Designing a nanobody against a GIY-YIG domain

An arginine on a loop beside a helix marked this site on a GIY-YIG domain-containing protein, offering a charged hydrogen-bond donor among largely nonpolar neighbors. Both the structures and the binding outcomes described here were computed, and none was measured.

The target sequence: MVKRYFPYKSDKAGKKFYIINNEDKKIYFGATGYEHFTEGHLDERRKLAYFSRHRNDKINDPNSSGFWSFRYLWLYPSYDQAYKKIIPILKLYHLV

The starting nanobody, numbered sequentially along its chain: EVQLVESGGGLVQAGGSLRLSCAASGFTSNILIMYWYRQAPGKEREWVAAIFSSGSTDYADSVKGRFTISRDNSKNTVYLQMNSLKPEDTAVYYCNVLRFGSLGLLESYWGQGTQVTVSS

The two are predicted to dock like this:
Amino acid sequence: MVKRYFPYKSDKAGKKFYIINNEDKKIYFGATGYEHFTEGHLDERRKLAYFSRHRNDKINDPNSSGFWSFRYLWLYPSYDQAYKKIIPILKLYHLV
Amino acid sequence: EVQLVESGGGLVQAGGSLRLSCAASGFTSNILIMYWYRQAPGKEREWVAAIFSSGSTDYADSVKGRFTISRDNSKNTVYLQMNSLKPEDTAVYYCNVLRFGSLGLLESYWGQGTQVTVSS
């Protein structure tokens, strides 16, 4: 019914999005109350501040919240572009 | 093979200055961001400064106004100019680079560090 490794708007207070992994577990990301880079203002200073303060050992792991926050919210200028860049990584790990 | 080599550390009196360098070899132009971190004895490693490939910079509050990060794209080198040094700046300073690899995966590389000691 629902797509795995696809960003849905969150049903949890304090978080903007979640994905569902292959074990049907929700992985939440994106703190509410902050404007993320992908939301259209494209603010390089906020992007840099995020990258300066967030060091995630699992930045390449699609099962981590850091992977999605980094790529879906901060790295690219739109949600559509972000997901298109994520898809090859999901295919590499045989998740889609 | 990508390698990062820090240099420029040493012993300096409080109020003095040092300039650290981080020379990168094996890199392509796919650098996203370059960092300086430091680790004092008995403490966790902490972020000091960052510079985007675009040239935008950011600093930890403890060093803002005293330290300046910069880069020389022609040499794949990042610098940390450290002025008004204090004994609490004593640490091993590490260079770190985050870049894009193939398929959009991110790659992180660390140097081995250079010691900075600030005497009172």

That arginine, the target's Arg55, hydrogen-bonded to the binder's Tyr37, Asn96 and Ser108. CDR1 and CDR2 lay against the target helix carrying Leu48 and Phe51, while CDR3 reached the target's Asn60, Arg71 and Ile89. Each design added mutations to the running best, initially this nanobody.

Leucine in place of Phe52 in CDR2, with isoleucine in place of Leu98 in CDR3, left an equally good predicted binder. Leu52 kept the target's Glu44, Leu48 and Phe51 but lost Lys47, while Ile98 gave up the target's Phe70. Neither the ring nor that Phe70 contact seemed essential, but the starting design stayed.

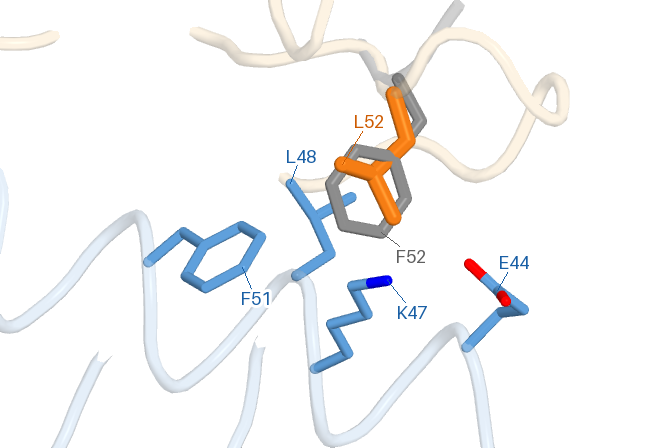
Leucine in place of Phe52 by the target's Glu44, Lys47, Leu48 and Phe51, with the old side chain gray, the new orange and target residues blue. Here and below, any dashes link polar atoms that lie close in one sampled model; the discussion ignores those that don't recur across predictions.

Once prolines replaced Leu98 and Leu105 in CDR3, the predicted interaction was severely undermined, with no reliable pose. The leucines had packed on the target's Phe70 and on its Asn60 and Ile89, respectively. Proline shortens the side chain and restricts the backbone, so both packing and loop shape may have suffered.

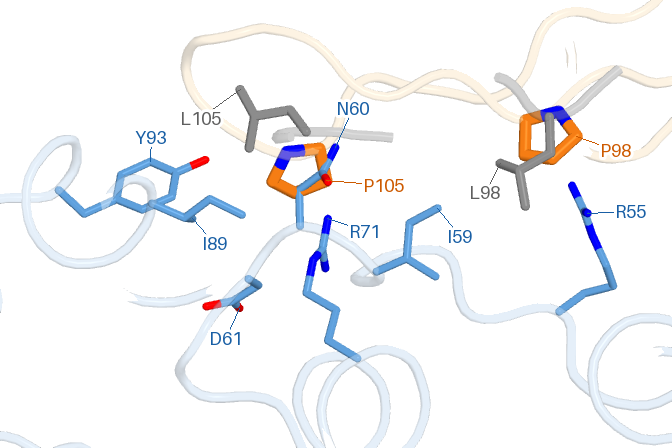
Prolines in place of Leu98 and Leu105, laid onto the earlier pose, near the target's Arg55, Asn60, Arg71 and Ile89.

With leucine in place of Phe52 and phenylalanine in place of Gly104, predicted affinity came out about even, and neither was kept. Leu52 touched only the target's Glu44 and Leu48. Phe104, in CDR3, retained the backbone hydrogen bond to the target's Arg71 and reached its Lys85, so there was apparently room for a ring.

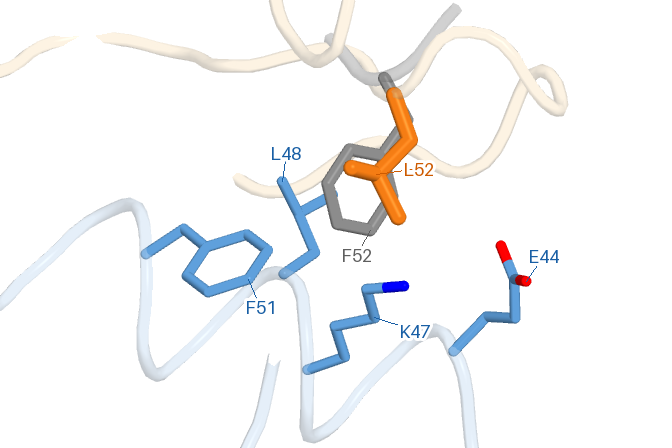
Leucine in place of Phe52, with the target's Glu44, Lys47, Leu48 and Phe51.

The predicted effect of serine in place of Asp58 and threonine in place of Leu105 was strongly negative, and the complex could not be modelled confidently. Asp58, in CDR2, had rested on the target's Leu48. Threonine, shorter and more polar than leucine, probably covered the target's Ile89 poorly, though either mutation could have been responsible.

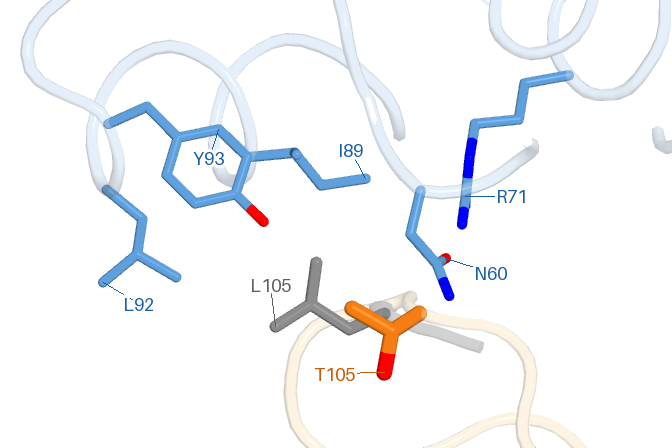
Threonine in place of Leu105, near the target's Asn60, Ile89 and Leu92.

Tyrosine in place of Ala50 and arginine in place of Leu106 left a far weaker predicted binder, without a dependable pose. Ala50, in CDR2, had just grazed the target's Leu48 and Ser52, perhaps leaving little space for a ring. Leu106, in CDR3, had packed on the target's Ile59, Phe70 and Arg71, an unpromising setting for another positive charge.

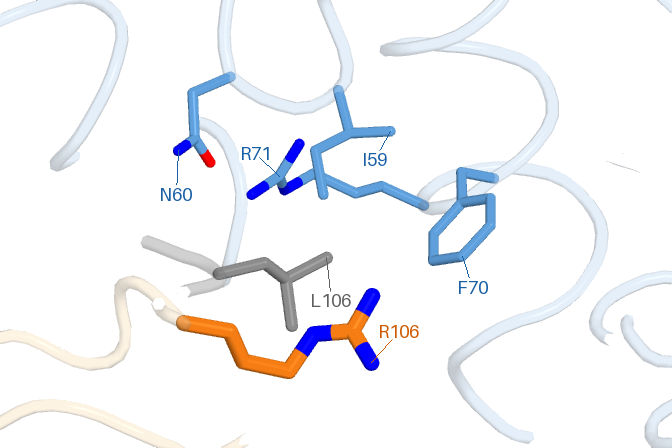
Arginine in place of Leu106, laid onto the earlier pose, with the target's Ile59, Asn60, Phe70 and Arg71.

Once tryptophan replaced Phe52 and serine replaced Leu106, the modelled interaction was badly weakened and the pose became uncertain. Tryptophan may have crowded the target helix around Leu48, while serine offered little to cover the target's Ile59 and Phe70.

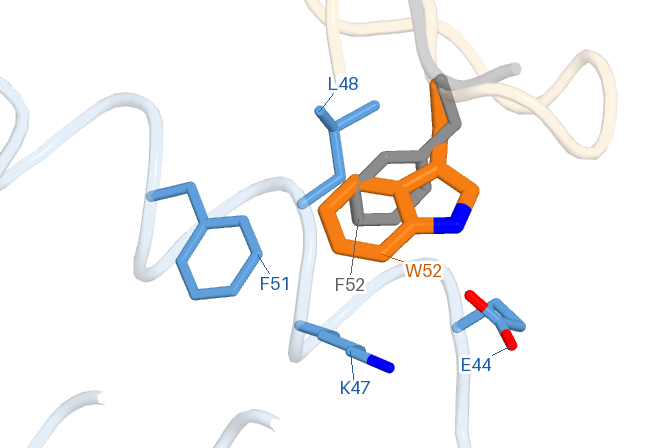
Tryptophan in place of Phe52, by the target's Glu44, Lys47, Leu48 and Phe51.

With tryptophan in place of Ala50 and tyrosine in place of Leu105, predicted affinity fell far behind the running best. No convincing pose emerged. Both mutations added bulk, one near the target's Leu48 and the other against its Asn60 and Ile89, so a poor fit at either was plausible.

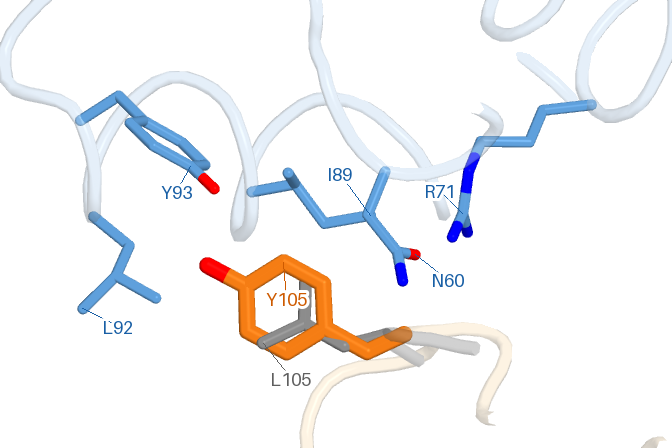
Tyrosine in place of Leu105, near the target's Asn60, Ile89 and Tyr93.

Arginine in place of Tyr35 and asparagine in place of Leu106 had a strongly negative computed effect, leaving the binder's placement unresolved. Tyr35, in CDR1, had hydrogen-bonded to the backbone of the target's Phe51 and packed on its Arg55, which an arginine might repel. Asparagine brought a polar amide to a mostly nonpolar patch.

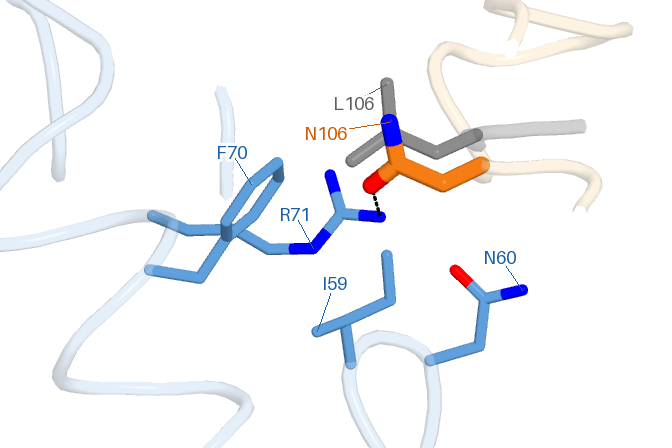
Asparagine in place of Leu106, with the target's Ile59, Asn60, Phe70 and Arg71.

Tyrosine in place of Ser56 and asparagine in place of Leu105 gave a much weaker predicted binder, with no trustworthy pose. Ser56, in CDR2, had only brushed the target's Leu48. Asparagine is close to leucine in size, hinting that nonpolar character mattered against the target's Ile89, although the tyrosine could also have interfered.

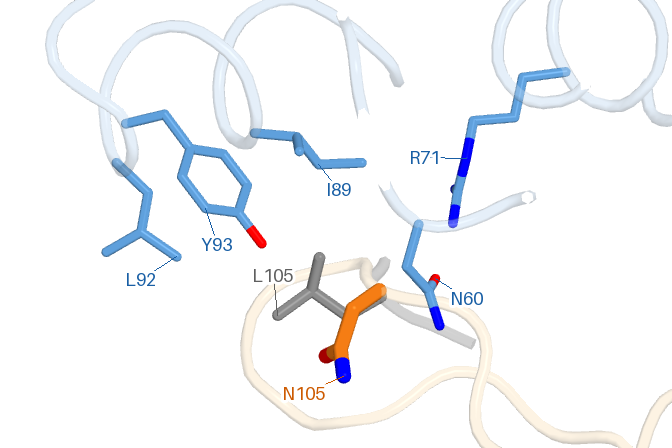
Asparagine in place of Leu105, near the target's Asn60, Arg71 and Ile89.

Once threonine replaced Asp58 and histidine replaced Leu105, the predicted interaction deteriorated sharply and could not be placed with confidence. Threonine removed a charge beside the target's Leu48, while histidine's flat, polar ring was probably a poor substitute against its Ile89.

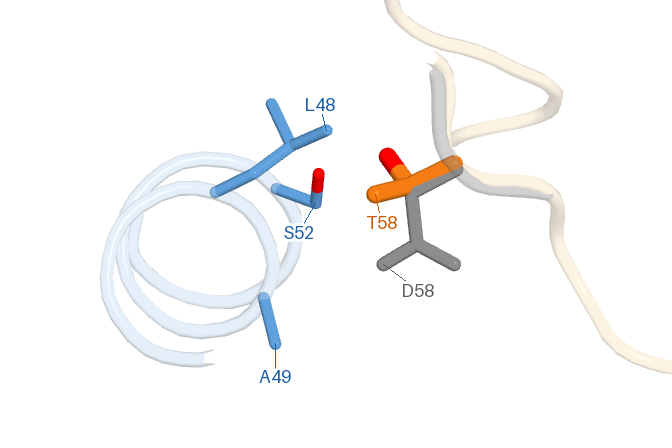
Threonine in place of Asp58, laid onto the earlier pose, with the target's Leu48, Ala49 and Ser52.

With valine in place of Ser56 and leucine in place of Gly101, predicted affinity came out ahead, and this design became the running best. Val56 packed on the target's Glu44 and Arg45, presumably along their aliphatic stems, and the binder's Ala50 settled against the target's Leu48. Leu101, in CDR3, made no lasting contact, like the glycine before it, but an effect on loop shape could not be excluded.

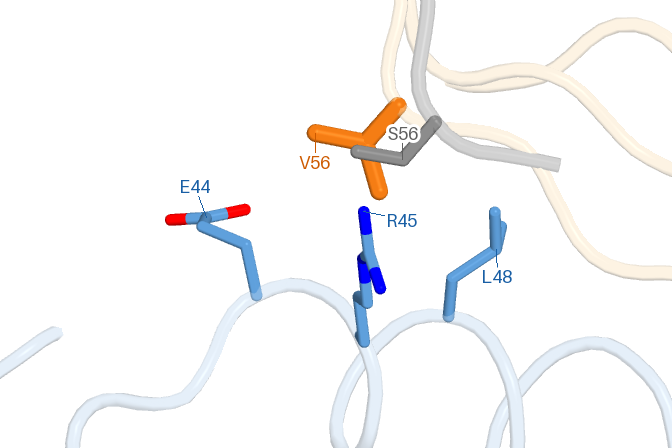
Valine in place of Ser56, with the target's Glu44, Arg45 and Leu48.

The predicted effect of serine in place of Leu105 and tyrosine in place of Leu106 was severely negative, with no reliable pose. Leu105 had covered the target's Asn60 and Ile89, while Leu106 had packed on its Ile59 and made a backbone hydrogen bond to Asn60. Shrinking one and enlarging the other probably unseated the loop.

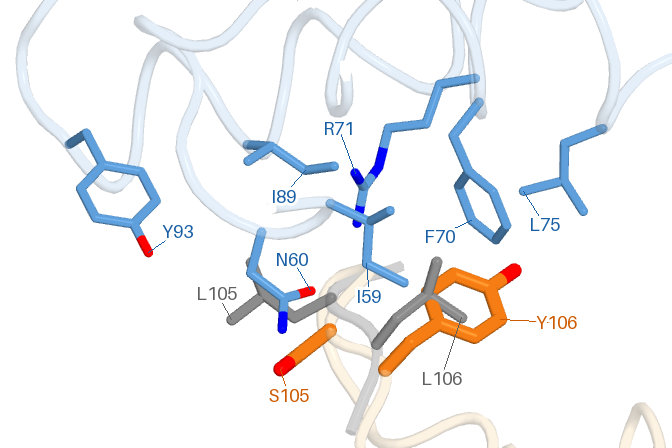
Serine in place of Leu105 and tyrosine in place of Leu106, near the target's Ile59, Asn60, Phe70 and Ile89.

Alanine in place of Ile33 and lysine in place of Ser53 left a weaker predicted binder. In CDR1, Ile33 had packed on the target's Leu48 and Phe51, whereas alanine scarcely reached Leu48, and the binder's Tyr35 lost its backbone bond to Phe51. Position 53, in CDR2, made no steady contact either way, so a loosened hold on the helix seemed the likelier cause.

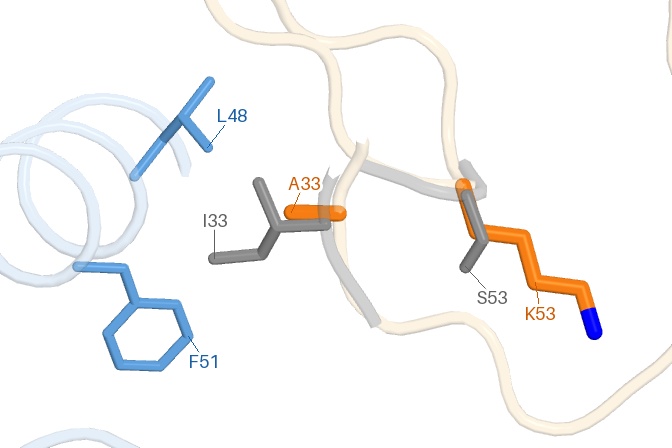
Alanine in place of Ile33 and lysine in place of Ser53, with the target's Leu48 and Phe51.

Once phenylalanine replaced Tyr35 and isoleucine replaced Gly104, the predicted interaction was greatly undermined, and the pose was doubtful. Phenylalanine lacks the hydroxyl for bonding to the backbone of the target's Phe51. Position 104 had tolerated a ring, but isoleucine's branching near the backbone might have strained its bond to the target's Arg71.

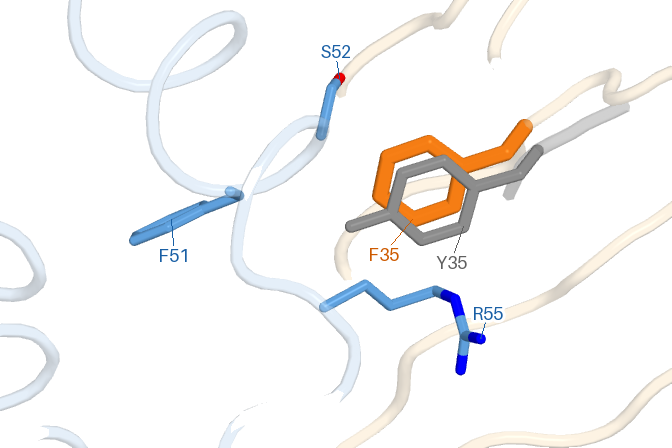
Phenylalanine in place of Tyr35, with the target's Phe51, Ser52 and Arg55.

With glutamine in place of Tyr35 and phenylalanine in place of Asn96, predicted affinity came out behind. Gln35 hydrogen-bonded to the target's Ser52 instead of its Phe51 backbone, and Phe96, in CDR3, packed on the target's Arg55 where asparagine had hydrogen-bonded. The original bonds appeared to be worth more than their replacements.

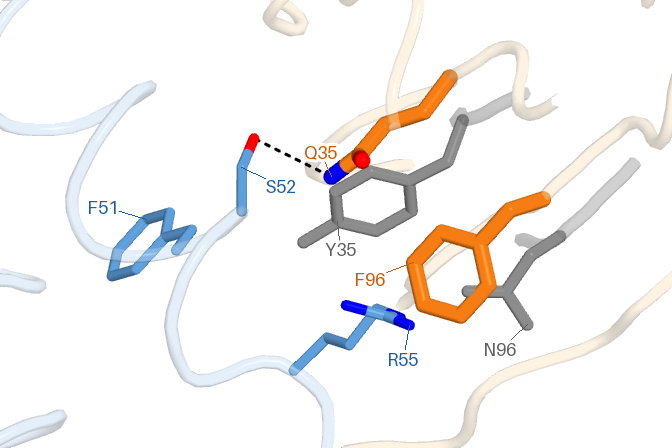
Glutamine in place of Tyr35 and phenylalanine in place of Asn96, with the target's Phe51, Ser52 and Arg55.

The predicted effect of valine in place of Ile33 and leucine in place of Phe52 was positive, and both were carried forward. Val33 only skimmed the target's Leu48, and Leu52 lost its Lys47, but the binder's Leu32 gained the target's Phe51 and Phe70. Two slightly smaller nonpolar side chains may have let CDR1 settle differently, though neither was tested alone.

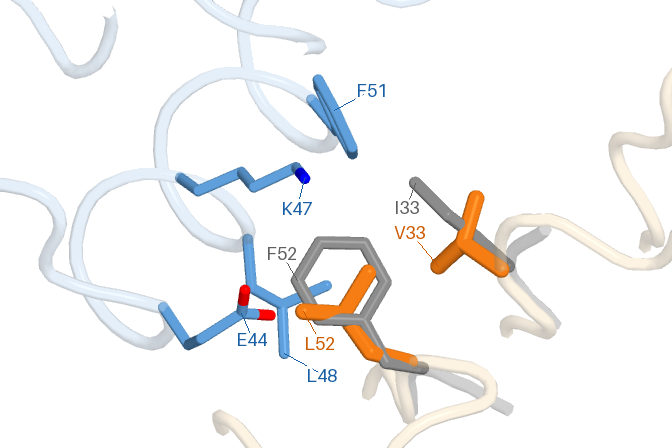
Valine in place of Ile33 and leucine in place of Phe52, with the target's Glu44, Lys47, Leu48 and Phe51.

Serine in place of Asn96 and aspartate in place of Leu103, both in CDR3, left a stronger predicted binder, the new running best. Ser96 kept the hydrogen bond to the target's Arg55, and Asp103 still touched its Leu92. The binder's Val33 now packed on the target's Leu48 and Phe51, while its Tyr37 and Trp110 lost their packing on Arg55. These contacts did not clearly explain the gain.

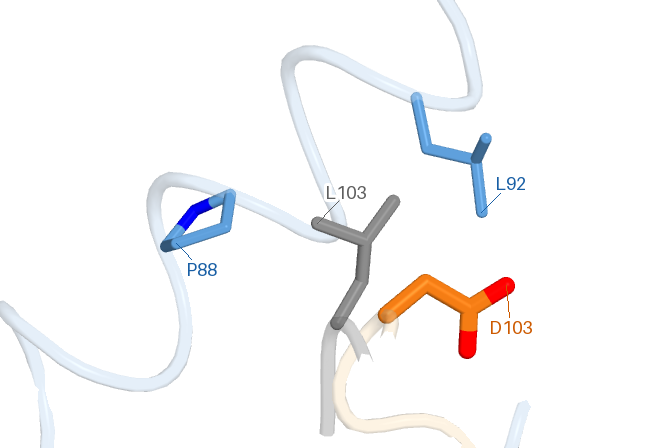
Aspartate in place of Leu103, with the target's Pro88 and Leu92.

That design was the best overall, carrying Val33, Leu52, Val56, Ser96, Leu101 and Asp103. It had a confidently modelled interface and was predicted to bind far better than the start.

Its sequence: EVQLVESGGGLVQAGGSLRLSCAASGFTSNILVMYWYRQAPGKEREWVAAILSSGVTDYADSVKGRFTISRDNSKNTVYLQMNSLKPEDTAVYYCSVLRFLSDGLLESYWGQGTQVTVSS

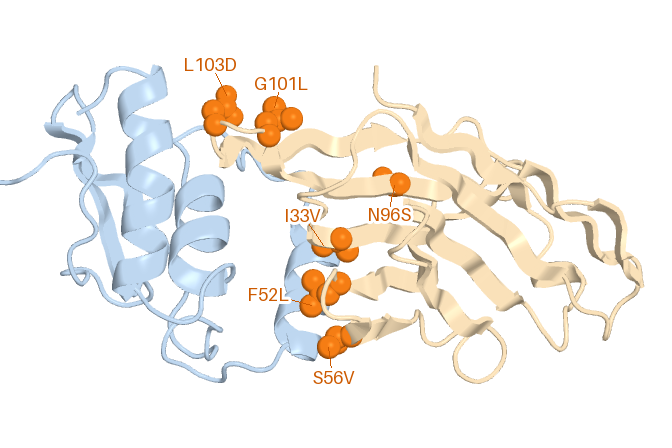
The final complex, with the target pale blue, the binder pale orange and mutated side chains as orange spheres.

For this target, the predictions favored leucines at binder positions 105 and 106, covering the target's Ile89 and Leu92 and its Ile59 and Phe70, with backbone bonds from positions 104 and 106 to the target's Arg71 and Asn60. Every design replacing either leucine lost its pose, although each carried two mutations and no other large aliphatic residue was tried. Along the target's Glu44 to Phe51, the predictions favored medium-sized nonpolar side chains at binder positions 33, 52 and 56, with Tyr35 bonding to the Phe51 backbone. The target's Arg55 seemed best served by small hydrogen-bonding partners at 96 and 108. With the same caution about paired mutations, the choices to avoid were polar, aromatic or proline substitutes for the two leucines, large rings at 50, alanine at 33 and any of the tested replacements for Tyr35.